Mutations in an antibody Fv against DhaM

The target is DhaM, the phosphotransferase subunit of the PTS-dependent dihydroxyacetone kinase of Lactococcus lactis subsp. lactis.

Target sequence: MTYGIVIVSHSPEIASGLKKLIREVAKNISLTAIGGLENGEIGTSFDRVMNAIEENEADNLLTFFDLGSARMNLDLVSEMTDKELTIFNVPLIEGAYTASALLEAGATFEAIKEQLEKMLIEK

Starting heavy chain (HC) and light chain (LC), each numbered sequentially: VH: QVQLQESGPGLVKPSQTLSLTCSFSGFSLTKKHSTYGWIRQPSGKGLEWLAHIDWRDTKYYNPSLKSRLTISKDTSKNQVSLKITSVTAADTAVYFCAHANHRDGRIDYWGQGTLVTVSS VL: DIQMTQSTSSLSASVGDRVTITCRASQSISKFLNWYQQKPGKAVKLLIYYASKLQSGVPSRFSGSGSGTDYTLTISSLQQEDFATYFCQQGFIYPLTFGQGTKLEIK

The predicted pose of the binder on its target:
């Protein structure tokens, strides 16, 4: 897969629940979701985010996050990985779901990006 | 200066495999976001996208033909190849190799095309 | 798959004419519409991408417009070298698909 989806949340339950929701409409996409710290507590871990990025089969990743410190870890991982990350400032659920449905349907990256730009928010 | 040159057999018998090669100059096959692929045009008909291969060797096929298509890339020779198995008269066409932008699907450079005829 | 329809297969015009070629998609393609020029014996040339953006090296007499399902290519003052076949192509969803072409002929 050339393109894939990565979800980063402070909550393991949000990440797993959103992945399950997306799989109802996007069964074939490359999708990884990570939430919480190593011990299952609320937060984000650089190492867990790095693993989610590297474990995704795709080389070009559309990334979605819930809160600002998740963005910080995505920025750091983006500097260290050979993969290309695009980090979207969109609502986590609506953004990841829309991008995943479009990717499953075969939409081009620019078509997906254009749709996501309609839902940009401050985070 | 960008050049794309197709090479093909000209004539292929039904049920055989059609093999095409495209040689690129002025491009690196490893350049990020570039894709290379094939489009065909049957006589007097429209253009049909067949397949793309990107700089990371990820392959995309037209679903209507996927079972018969194989695209490959040789970076040392700067070449992209296409095979079509079990050909019929419907596969008679001019075949174009192409360079495309993977992000938005535009095809920014085309070869001149090579005619392949499927006939007994 | 998204079907692309060019309802006019052949169009006659004279040098200096303003020419409009139309293209319709079977669903909205959000301006991810490209135009190409094909002449016998020559490589196909990209003219317009994203409905209205002119490709580098293409004369300014070519322009594109449209949104949703309906798109047009316009040549503002036809030149001798513009007699060719013109194709639209959508870049919204794979597989990439083309219109059947519109052949522009000398009147």
């Amino acid at each position: 897969m050339t393109y894939g989806i990565v979800i980063v949340s402070h909550s393991p339950e949000i990440a797993s629940g959103l992945k399950k929701l997306i799989r109802e409409v996007a069964k074939n996409i490359s999708l990884t979701a990570i939430g919480g710290l190593e011990n299952g507590e609320i937060g984000t871990s650089f190492d867990r985010v790095m693993n989610a990025i590297e474990e995704n089969e795709a080389d070009n990743l559309l990334t979605f996050f819930d809160l600002g410190s998740a963005r910080m870890n995505l920025d750091l991982v983006s500097e260290m990985t050979d993969k290309e990350l695009t980090i979207f400032n969109v609502p986590l659920i609506e953004g990841a779901y829309t991008a995943s449905a479009l990717l499953e349907a075969g939409a081009t990256f620019e078509a997906i990006k254009e749709q996501l730009e309609k839902m940009l928010i401050e985070k | 200066q960008v050049q794309l040159q197709e090479s093909g057999p000209g004539l292929v018998k039904p049920s055989q495999t059609l093999s095409l090669t495209c040689s690129f100059s002025g491009f690196s096959l490893t350049k990020k976001h570039s894709t290379y692929g094939w489009i065909r045009q049957p006589s007097g008909k429209g253009l049909e996208w067949l397949a793309h291969i990107d700089w990371r060797d990820t392959k995309y096929y037209n679903p209507s033909l996927k079972s018969r298509l194989t695209i490959s890339k040789d970076t040392s020779k700067n070449q992209v190849s296409l095979k079509i198995t079990s050909v019929t008269a419907a596969d008679t066409a001019v075949y174009f190799c192409a360079h495309a932008n993977h992000r938005d699907g535009r095809i920014d450079y085309w070869g001149q095309g090579t005619l392949v005829t499927v006939s007994s | 798959d998204i079907q692309m329809t060019q309802s006019t297969s052949s169009l006659s015009a004279s040098v200096g004419d303003r020419v409009t070629i139309t293209c319709r998609a079977s669903q909205s393609i959000s301006k991810f519409l490209n135009w190409y020029q094909q002449k016998p014996g020559k490589a196909v040339k990209l003219l317009i991408y994203y409905a209205s953006k002119l490709q580098s090296g293409v004369p300014s007499r070519f322009s594109g417009s449209g949104s949703g399902t309906d798109y047009t290519l316009t040549i503002s003052s036809l030149q001798q070298e513009d007699f060719a076949t013109y194709f639209c192509q959508q870049g919204f969803i794979y597989p990439l698909t083309f219109g059947q072409g519109t052949k522009l002929e000398i009147k």

Every structure and outcome here comes from computational prediction, and none from an assay.

1. HC p.His33Arg in CDR-H1 is paired with HC p.Asp104Leu in CDR-H3. The histidine hydrogen-bonds to and rests against target Glu84, while the aspartate lies against target Glu110. Should both be adopted, the target is predicted to be held far more weakly. The Fv can no longer be placed reliably, so the contacts cannot show which mutation is responsible, and the starting design stays.

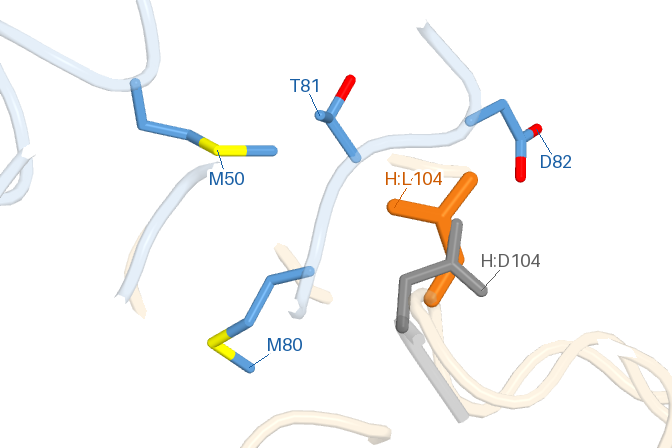
HC p.Asp104Leu near target Met50, Met80, Thr81 and Asp82, with the old binder laid onto the new pose (old side chain gray, new orange, target residues blue). Only one of the repeated predictions is pictured each time, with dashes for its possible hydrogen bonds; some don't hold up in repeat predictions, and the text doesn't count them.

2. LC p.Ile93Met changes a CDR-L3 residue lying against target Gly106 and Ala107. With this mutation, the binder is predicted to bind more tightly, making it the best design so far. Methionine keeps both contacts and adds target Ala105, probably because its longer, flexible side chain can follow more of this loop.

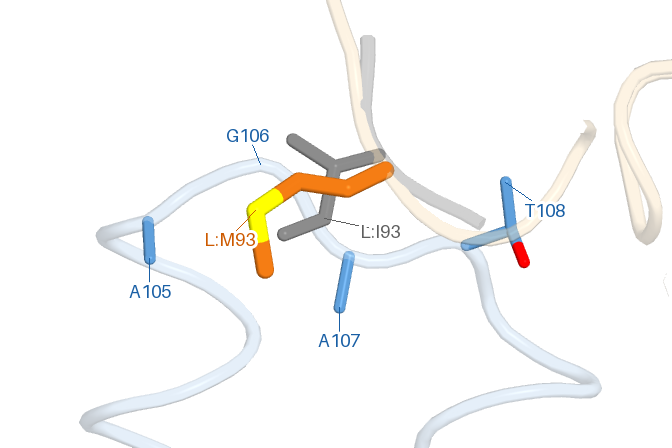
LC p.Ile93Met beside target Ala105, Gly106, Ala107 and Thr108.

3. LC p.Met93Leu replaces the methionine spanning target Ala105 to Ala107. The substitution greatly reduces predicted affinity and is dropped. No dependable binding geometry emerges, leaving it unclear why so conservative a change costs so much.

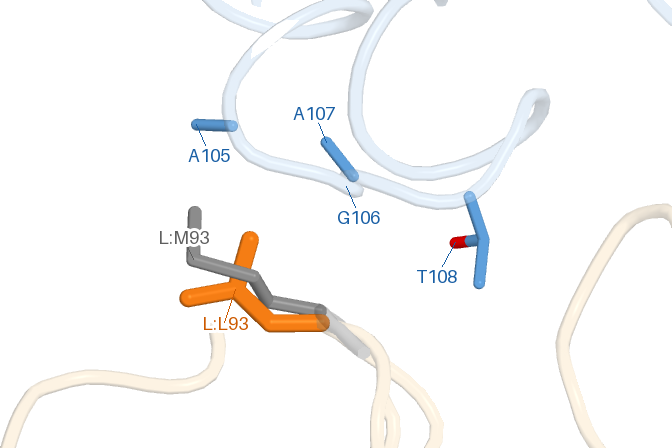
LC p.Met93Leu beside target Ala105 to Thr108.

4. HC p.Arg103Lys in CDR-H3 comes with LC p.Phe32Val in CDR-L1. The arginine makes backbone hydrogen bonds with target Phe109 and Glu110, leaning on the first and salt-bridging the second. The phenylalanine covers target Glu110, Ala111 and Glu114. The pair seems inconsequential for predicted binding and is not kept. Lysine retains the backbone bonds and pairs with target Glu84, while valine reaches only Glu110. New HC hydrogen bonds to target Met1, Asp59 and Asn60 may offset the lost packing.

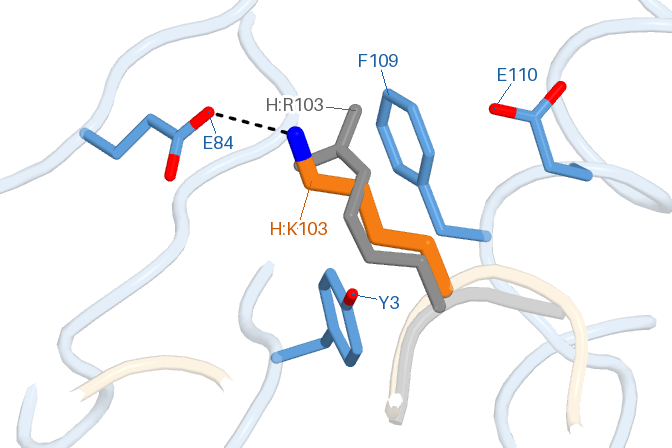
HC p.Arg103Lys among target Tyr3, Glu84, Phe109 and Glu110.

5. HC p.Lys32Val removes a CDR-H1 lysine that hydrogen-bonds to the backbone of target Asp82. Under this variant, interaction with the target is predicted to be disfavored, so lysine stays. Valine only grazes target Glu84. A short, nonpolar side chain probably suits this acidic patch less well than a long one ending in an amine.

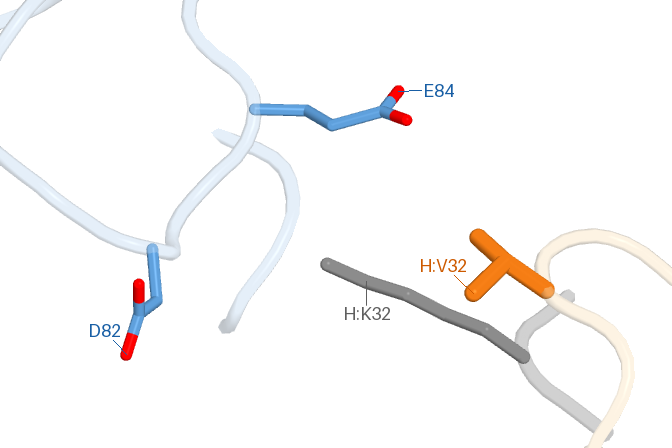
HC p.Lys32Val near target Asp82 and Glu84.

6. HC p.Arg56His and HC p.Lys59Thr in CDR-H2 join LC p.Ser30Gly in CDR-L1. The arginine lies against target Asp59 in a salt bridge, the lysine has no lasting contact, and the serine just brushes target Glu114. Should all three be adopted, the target is expected to be held more tightly, and they are carried forward. Histidine stays against target Asp59, now hydrogen-bonded, while the other two positions remain peripheral. These contacts do not explain the gain.

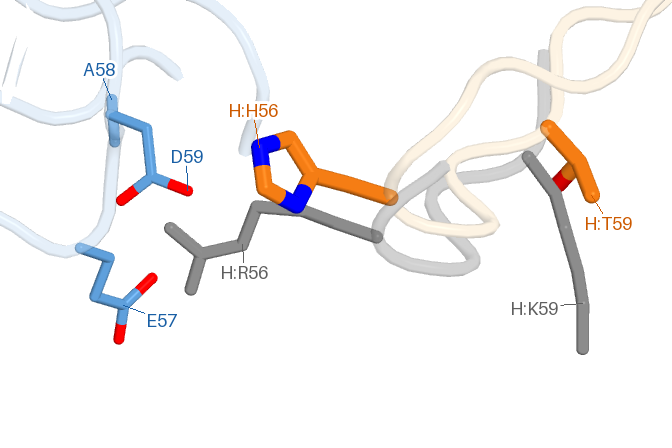
HC p.Arg56His and HC p.Lys59Thr near target Glu57, Ala58 and Asp59.

7. HC p.Arg103Tyr is combined with LC p.Phe92Thr in CDR-L3. The arginine salt-bridges target Glu84 and Glu110 and hydrogen-bonds along Thr108 to Glu110. The phenylalanine touches target Ala111 and bonds to Thr108 through its backbone. With both mutations, the binder is predicted to bind far less tightly, and neither is kept. Its placement becomes uncertain, perhaps because two neighboring anchors are altered at once.

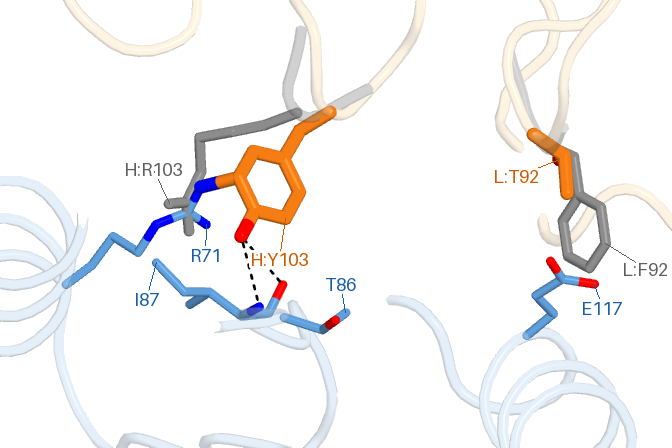
HC p.Arg103Tyr and LC p.Phe92Thr near target Arg71, Thr86, Ile87 and Glu117, with the old binder laid onto the new pose.

8. LC p.Met93Leu is made again, now with the step 6 mutations present and methionine still spanning target Ala105 to Ala107. The substitution sharply reduces computed affinity, so methionine stays. Leucine touches the same three residues, and the contacts offer no explanation.

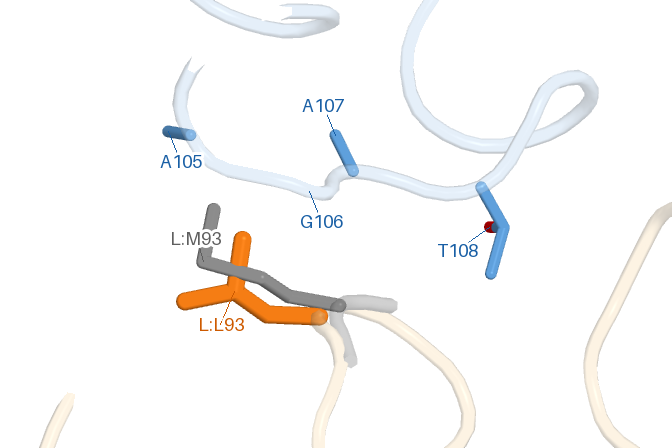
LC p.Met93Leu next to target Ala105 to Thr108.

9. HC p.His56Arg reverts the histidine that touches and hydrogen-bonds to target Asp59. Placed in the best design so far, it seems to make little difference to predicted binding, and histidine stays. Arginine restores the salt bridge, so either way of engaging this carboxylate appears adequate. The gain in step 6 may therefore owe more to its other mutations.

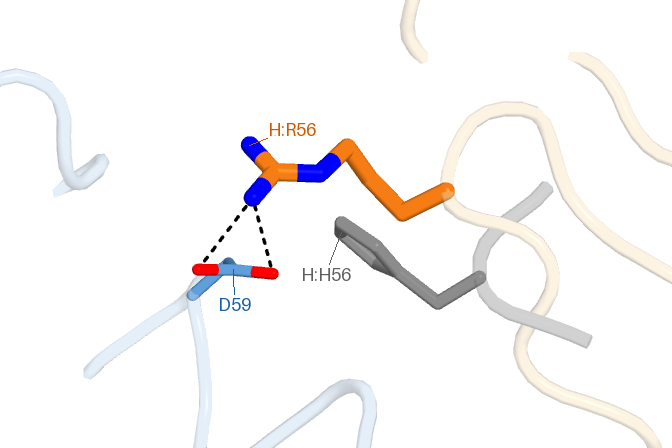
HC p.His56Arg beside target Asp59.

10. HC p.His56Ser and HC p.Arg103Glu change the partner of target Asp59 and the arginine bridging target Glu84 and Glu110. Under this variant, the modelled interaction is disfavored, and both are dropped. Serine keeps a hydrogen bond to target Asp59 without the packing. Glutamate keeps the backbone bonds but loses both salt bridges. An acid between two acids is a plausible cost, though the smaller serine may contribute.

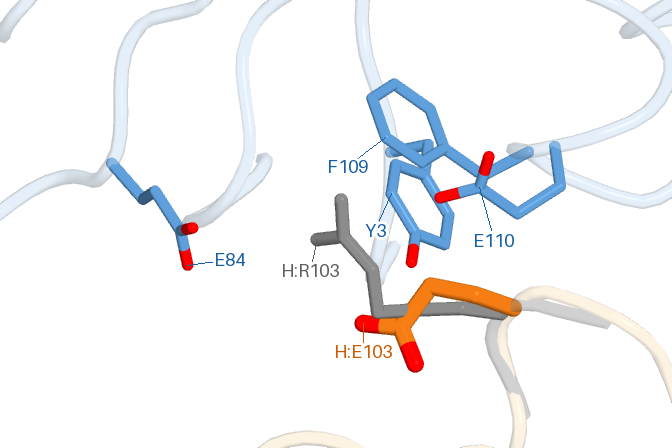
HC p.Arg103Glu among target Tyr3, Glu84, Phe109 and Glu110.

11. HC p.His56Glu and HC p.Arg103Leu replace the same partners of target Asp59, Glu84 and Glu110. Should they be adopted, the target is predicted to be held more weakly, so neither is kept. Glutamate puts a negative charge near target Asp59. Leucine still touches target Phe109 and bonds to the Glu110 backbone, but cannot form salt bridges. Repulsion and lost charge pairing could each account for the decline.

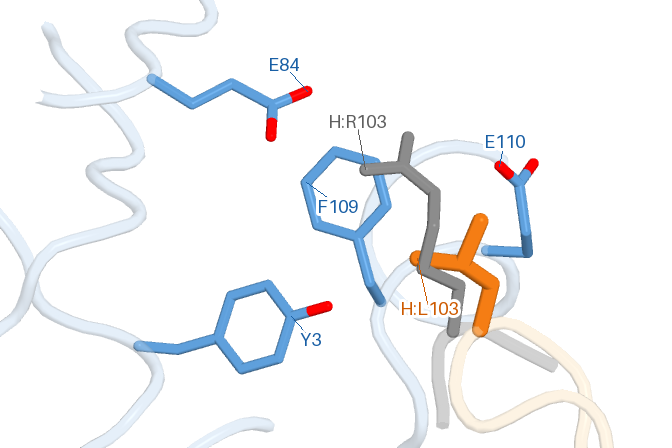
HC p.Arg103Leu among target Tyr3, Glu84, Phe109 and Glu110.

12. LC p.Phe32Arg and LC p.Tyr94Leu replace two aromatic residues. The phenylalanine covers target Glu110, Ala111 and Glu114, while the CDR-L3 tyrosine rests on target Thr108 and shares a backbone hydrogen bond with Gly106. With the pair, the binder is predicted to bind much less tightly, and both are discarded. The complex has no reliable arrangement. Ring packing may matter more here than offering the glutamates a positive charge, but the two effects are not separated.

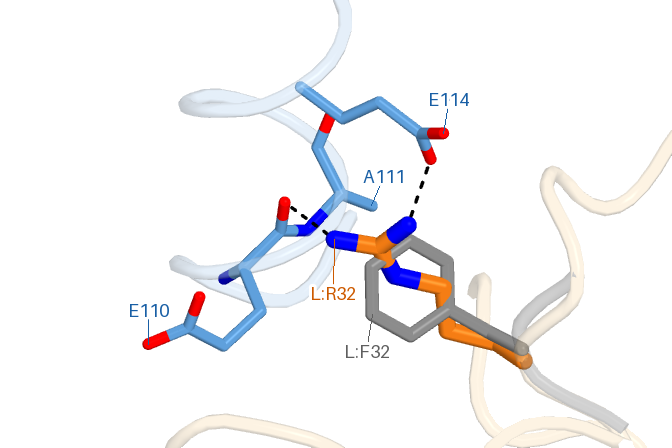
LC p.Phe32Arg near target Glu110, Ala111 and Glu114.

13. HC p.Trp55Asp in CDR-H2 accompanies LC p.Met93Leu. The tryptophan leans on target Thr2, and the methionine on target Ala105 to Ala107. The double substitution greatly enhances predicted affinity and becomes the best design so far. Aspartate makes no stable contact and leucine touches target Gly106 and Ala107, while HC His102 gains a hydrogen bond to target Tyr3 and HC His33 settles against target Glu84. Only HC p.Trp55Asp separates this variant from step 8, so it accounts for the difference when leucine is present. Removing the bulky ring may let the HC loops seat better.

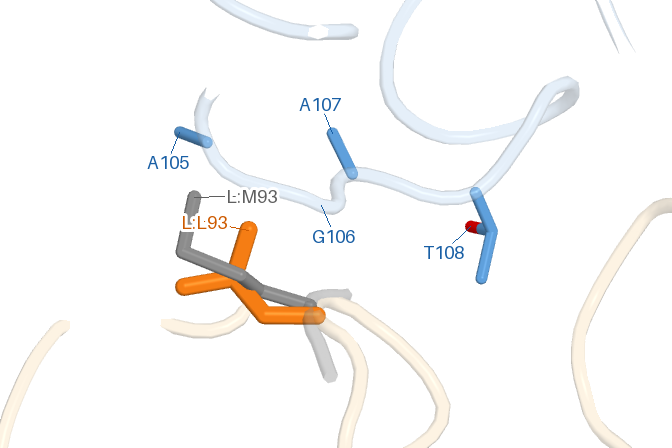
LC p.Met93Leu alongside target Ala105 to Thr108.

14. HC p.His102Lys in CDR-H3 comes with LC p.Gly91Ser in CDR-L3. The histidine lies against target Thr2 and Tyr3, hydrogen-bonding to the latter, and the glycine backbone bonds to target Thr108. In the best design so far, the pair seems highly unfavorable to predicted binding and is dropped. No trustworthy placement results. Lysine may be unable to reproduce the ring's combination of packing and hydrogen bonding, though this step alone cannot assign the loss.

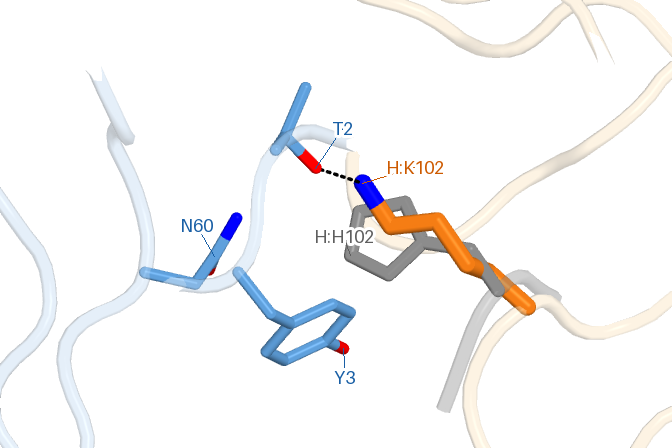
HC p.His102Lys near target Thr2, Tyr3 and Asn60.

15. HC p.Asp54Ser in CDR-H2 and LC p.Gly91Tyr alter residues that hydrogen-bond to target Thr2 and Thr108, respectively. Under this variant, the predicted interaction is essentially unaffected, and neither is adopted. Serine loses hold of target Thr2, but HC Thr58 gains contacts with target Thr2 and Asp59, possibly compensating. Tyrosine preserves the Thr108 bond, presumably because it comes from the backbone.

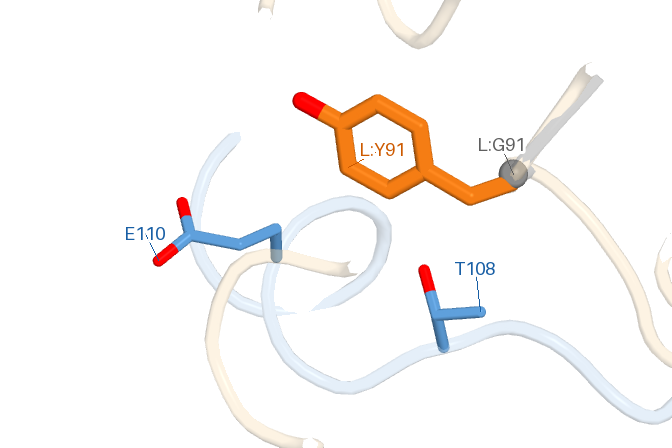
LC p.Gly91Tyr near target Thr108 and Glu110.

16. HC p.Thr35Ser in CDR-H1 is paired with LC p.Gly91Ser. The threonine has no persistent target contact, and the glycine backbone bonds to target Thr108. Should both be adopted, the target is expected to be held slightly more tightly, and they are carried forward. Neither serine adds a contact, but HC Asp54 and HC His56 now lie against target Thr2 while some other packing is lost, suggesting a small, indirect effect. Tolerance of LC Ser91 here points to HC p.His102Lys as the likelier problem in step 14.

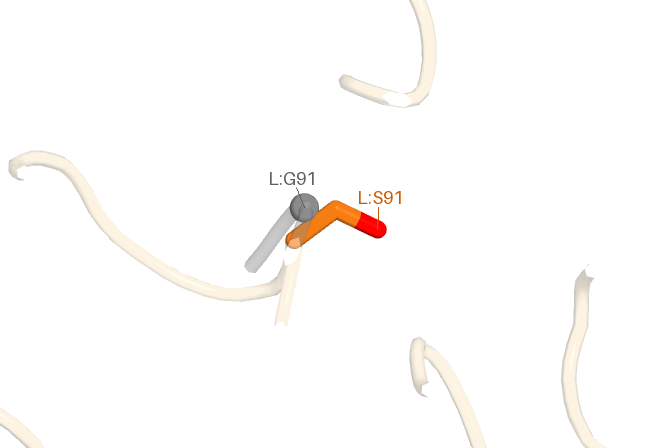
LC p.Gly91Ser, with no target residue close enough to be drawn.

17. HC p.Arg103Leu is combined with LC p.Leu93Met. The arginine bridges target Glu84 and Glu110, and the leucine now spans target Ala105 to Ala107. With these mutations, the binder is predicted to bind far less tightly, so both are dropped. Methionine touches the same loop residues. HC Leu103 keeps the backbone bonds and lies against target Tyr3 and Phe109, but both salt bridges disappear. Their loss is the likelier cause, consistent with steps 10 and 11, although it is not isolated.

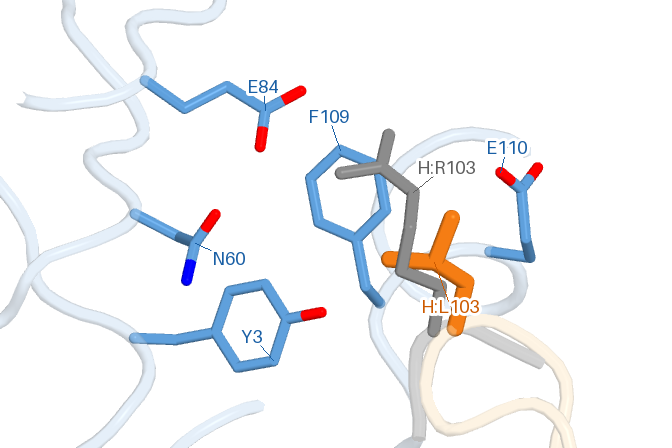
HC p.Arg103Leu among target Tyr3, Asn60, Glu84, Phe109 and Glu110.

18. HC p.Asp54Tyr, HC p.His102Tyr and LC p.Ser91Lys change residues that hydrogen-bond to target Thr2, Tyr3 and Thr108, respectively. The triple substitution greatly reduces predicted affinity and is not kept. The Fv finds no well-defined position. Three larger side chains may crowd the interface, but none can be singled out.

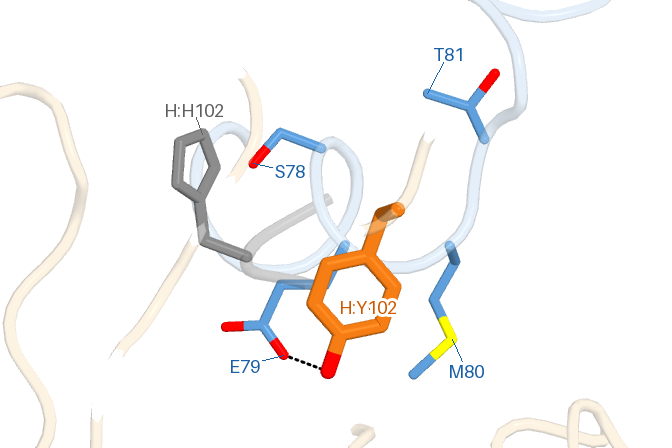
HC p.His102Tyr near target Ser78, Glu79, Met80 and Thr81, with the old binder laid onto the new pose.

19. LC p.Tyr50His replaces a CDR-L2 tyrosine that touches and hydrogen-bonds to target Glu114. Placed in the best design so far, it seems inconsequential for predicted binding, and tyrosine stays. Histidine loses the packing but keeps the hydrogen bond, which may be all that this helical glutamate requires.

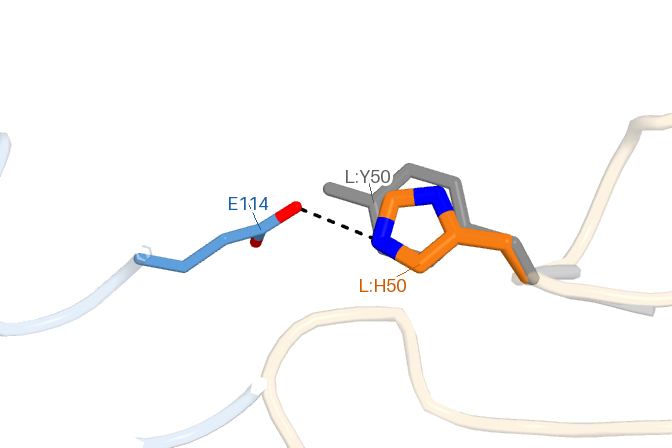
LC p.Tyr50His beside target Glu114.

The best design overall comes from step 16 and is predicted to bind far better than the start. Its HC carries p.Thr35Ser, p.Trp55Asp, p.Arg56His and p.Lys59Thr, and its LC carries p.Ser30Gly, p.Gly91Ser and p.Ile93Leu.

Final sequence: VH: QVQLQESGPGLVKPSQTLSLTCSFSGFSLTKKHSSYGWIRQPSGKGLEWLAHIDDHDTTYYNPSLKSRLTISKDTSKNQVSLKITSVTAADTAVYFCAHANHRDGRIDYWGQGTLVTVSS VL: DIQMTQSTSSLSASVGDRVTITCRASQSIGKFLNWYQQKPGKAVKLLIYYASKLQSGVPSRFSGSGSGTDYTLTISSLQQEDFATYFCQQSFLYPLTFGQGTKLEIK

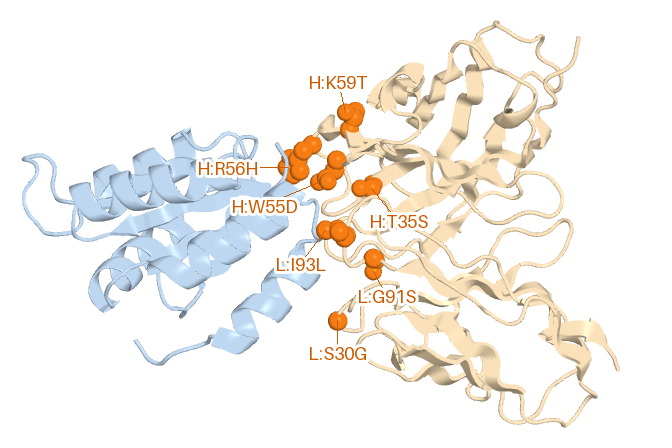
The whole final complex, with the target pale blue, the binder pale orange and side chains that differ from the start as orange spheres.

The predictions favor a binder that meets DhaM's acidic residues with positive charges or hydrogen-bond donors. HC Arg103 is central, pairing with target Glu84 and Glu110 while its backbone binds Phe109 and Glu110. Lysine appears tolerated there, whereas every variant carrying leucine, glutamate or tyrosine fares worse, always alongside another mutation. Lysine is preferred to valine at HC 32. Histidine or arginine at HC 56 suits target Asp59, and tyrosine or histidine at LC 50 suits target Glu114.

Near the target's N terminus, the predictions favor keeping HC His102 against Tyr3 and having aspartate rather than tryptophan at HC 55. Along target Ala105 to Thr108, they favor backbone hydrogen bonds from LC 91, 92 and 94, with the rings at 92 and 94 retained and a hydrophobic residue at 93. Leucine at LC 93 fares well only alongside HC Asp55. Acids at HC 56 or 103 are best avoided, as is replacing several anchoring side chains at once, which often leaves no reliable predicted complex.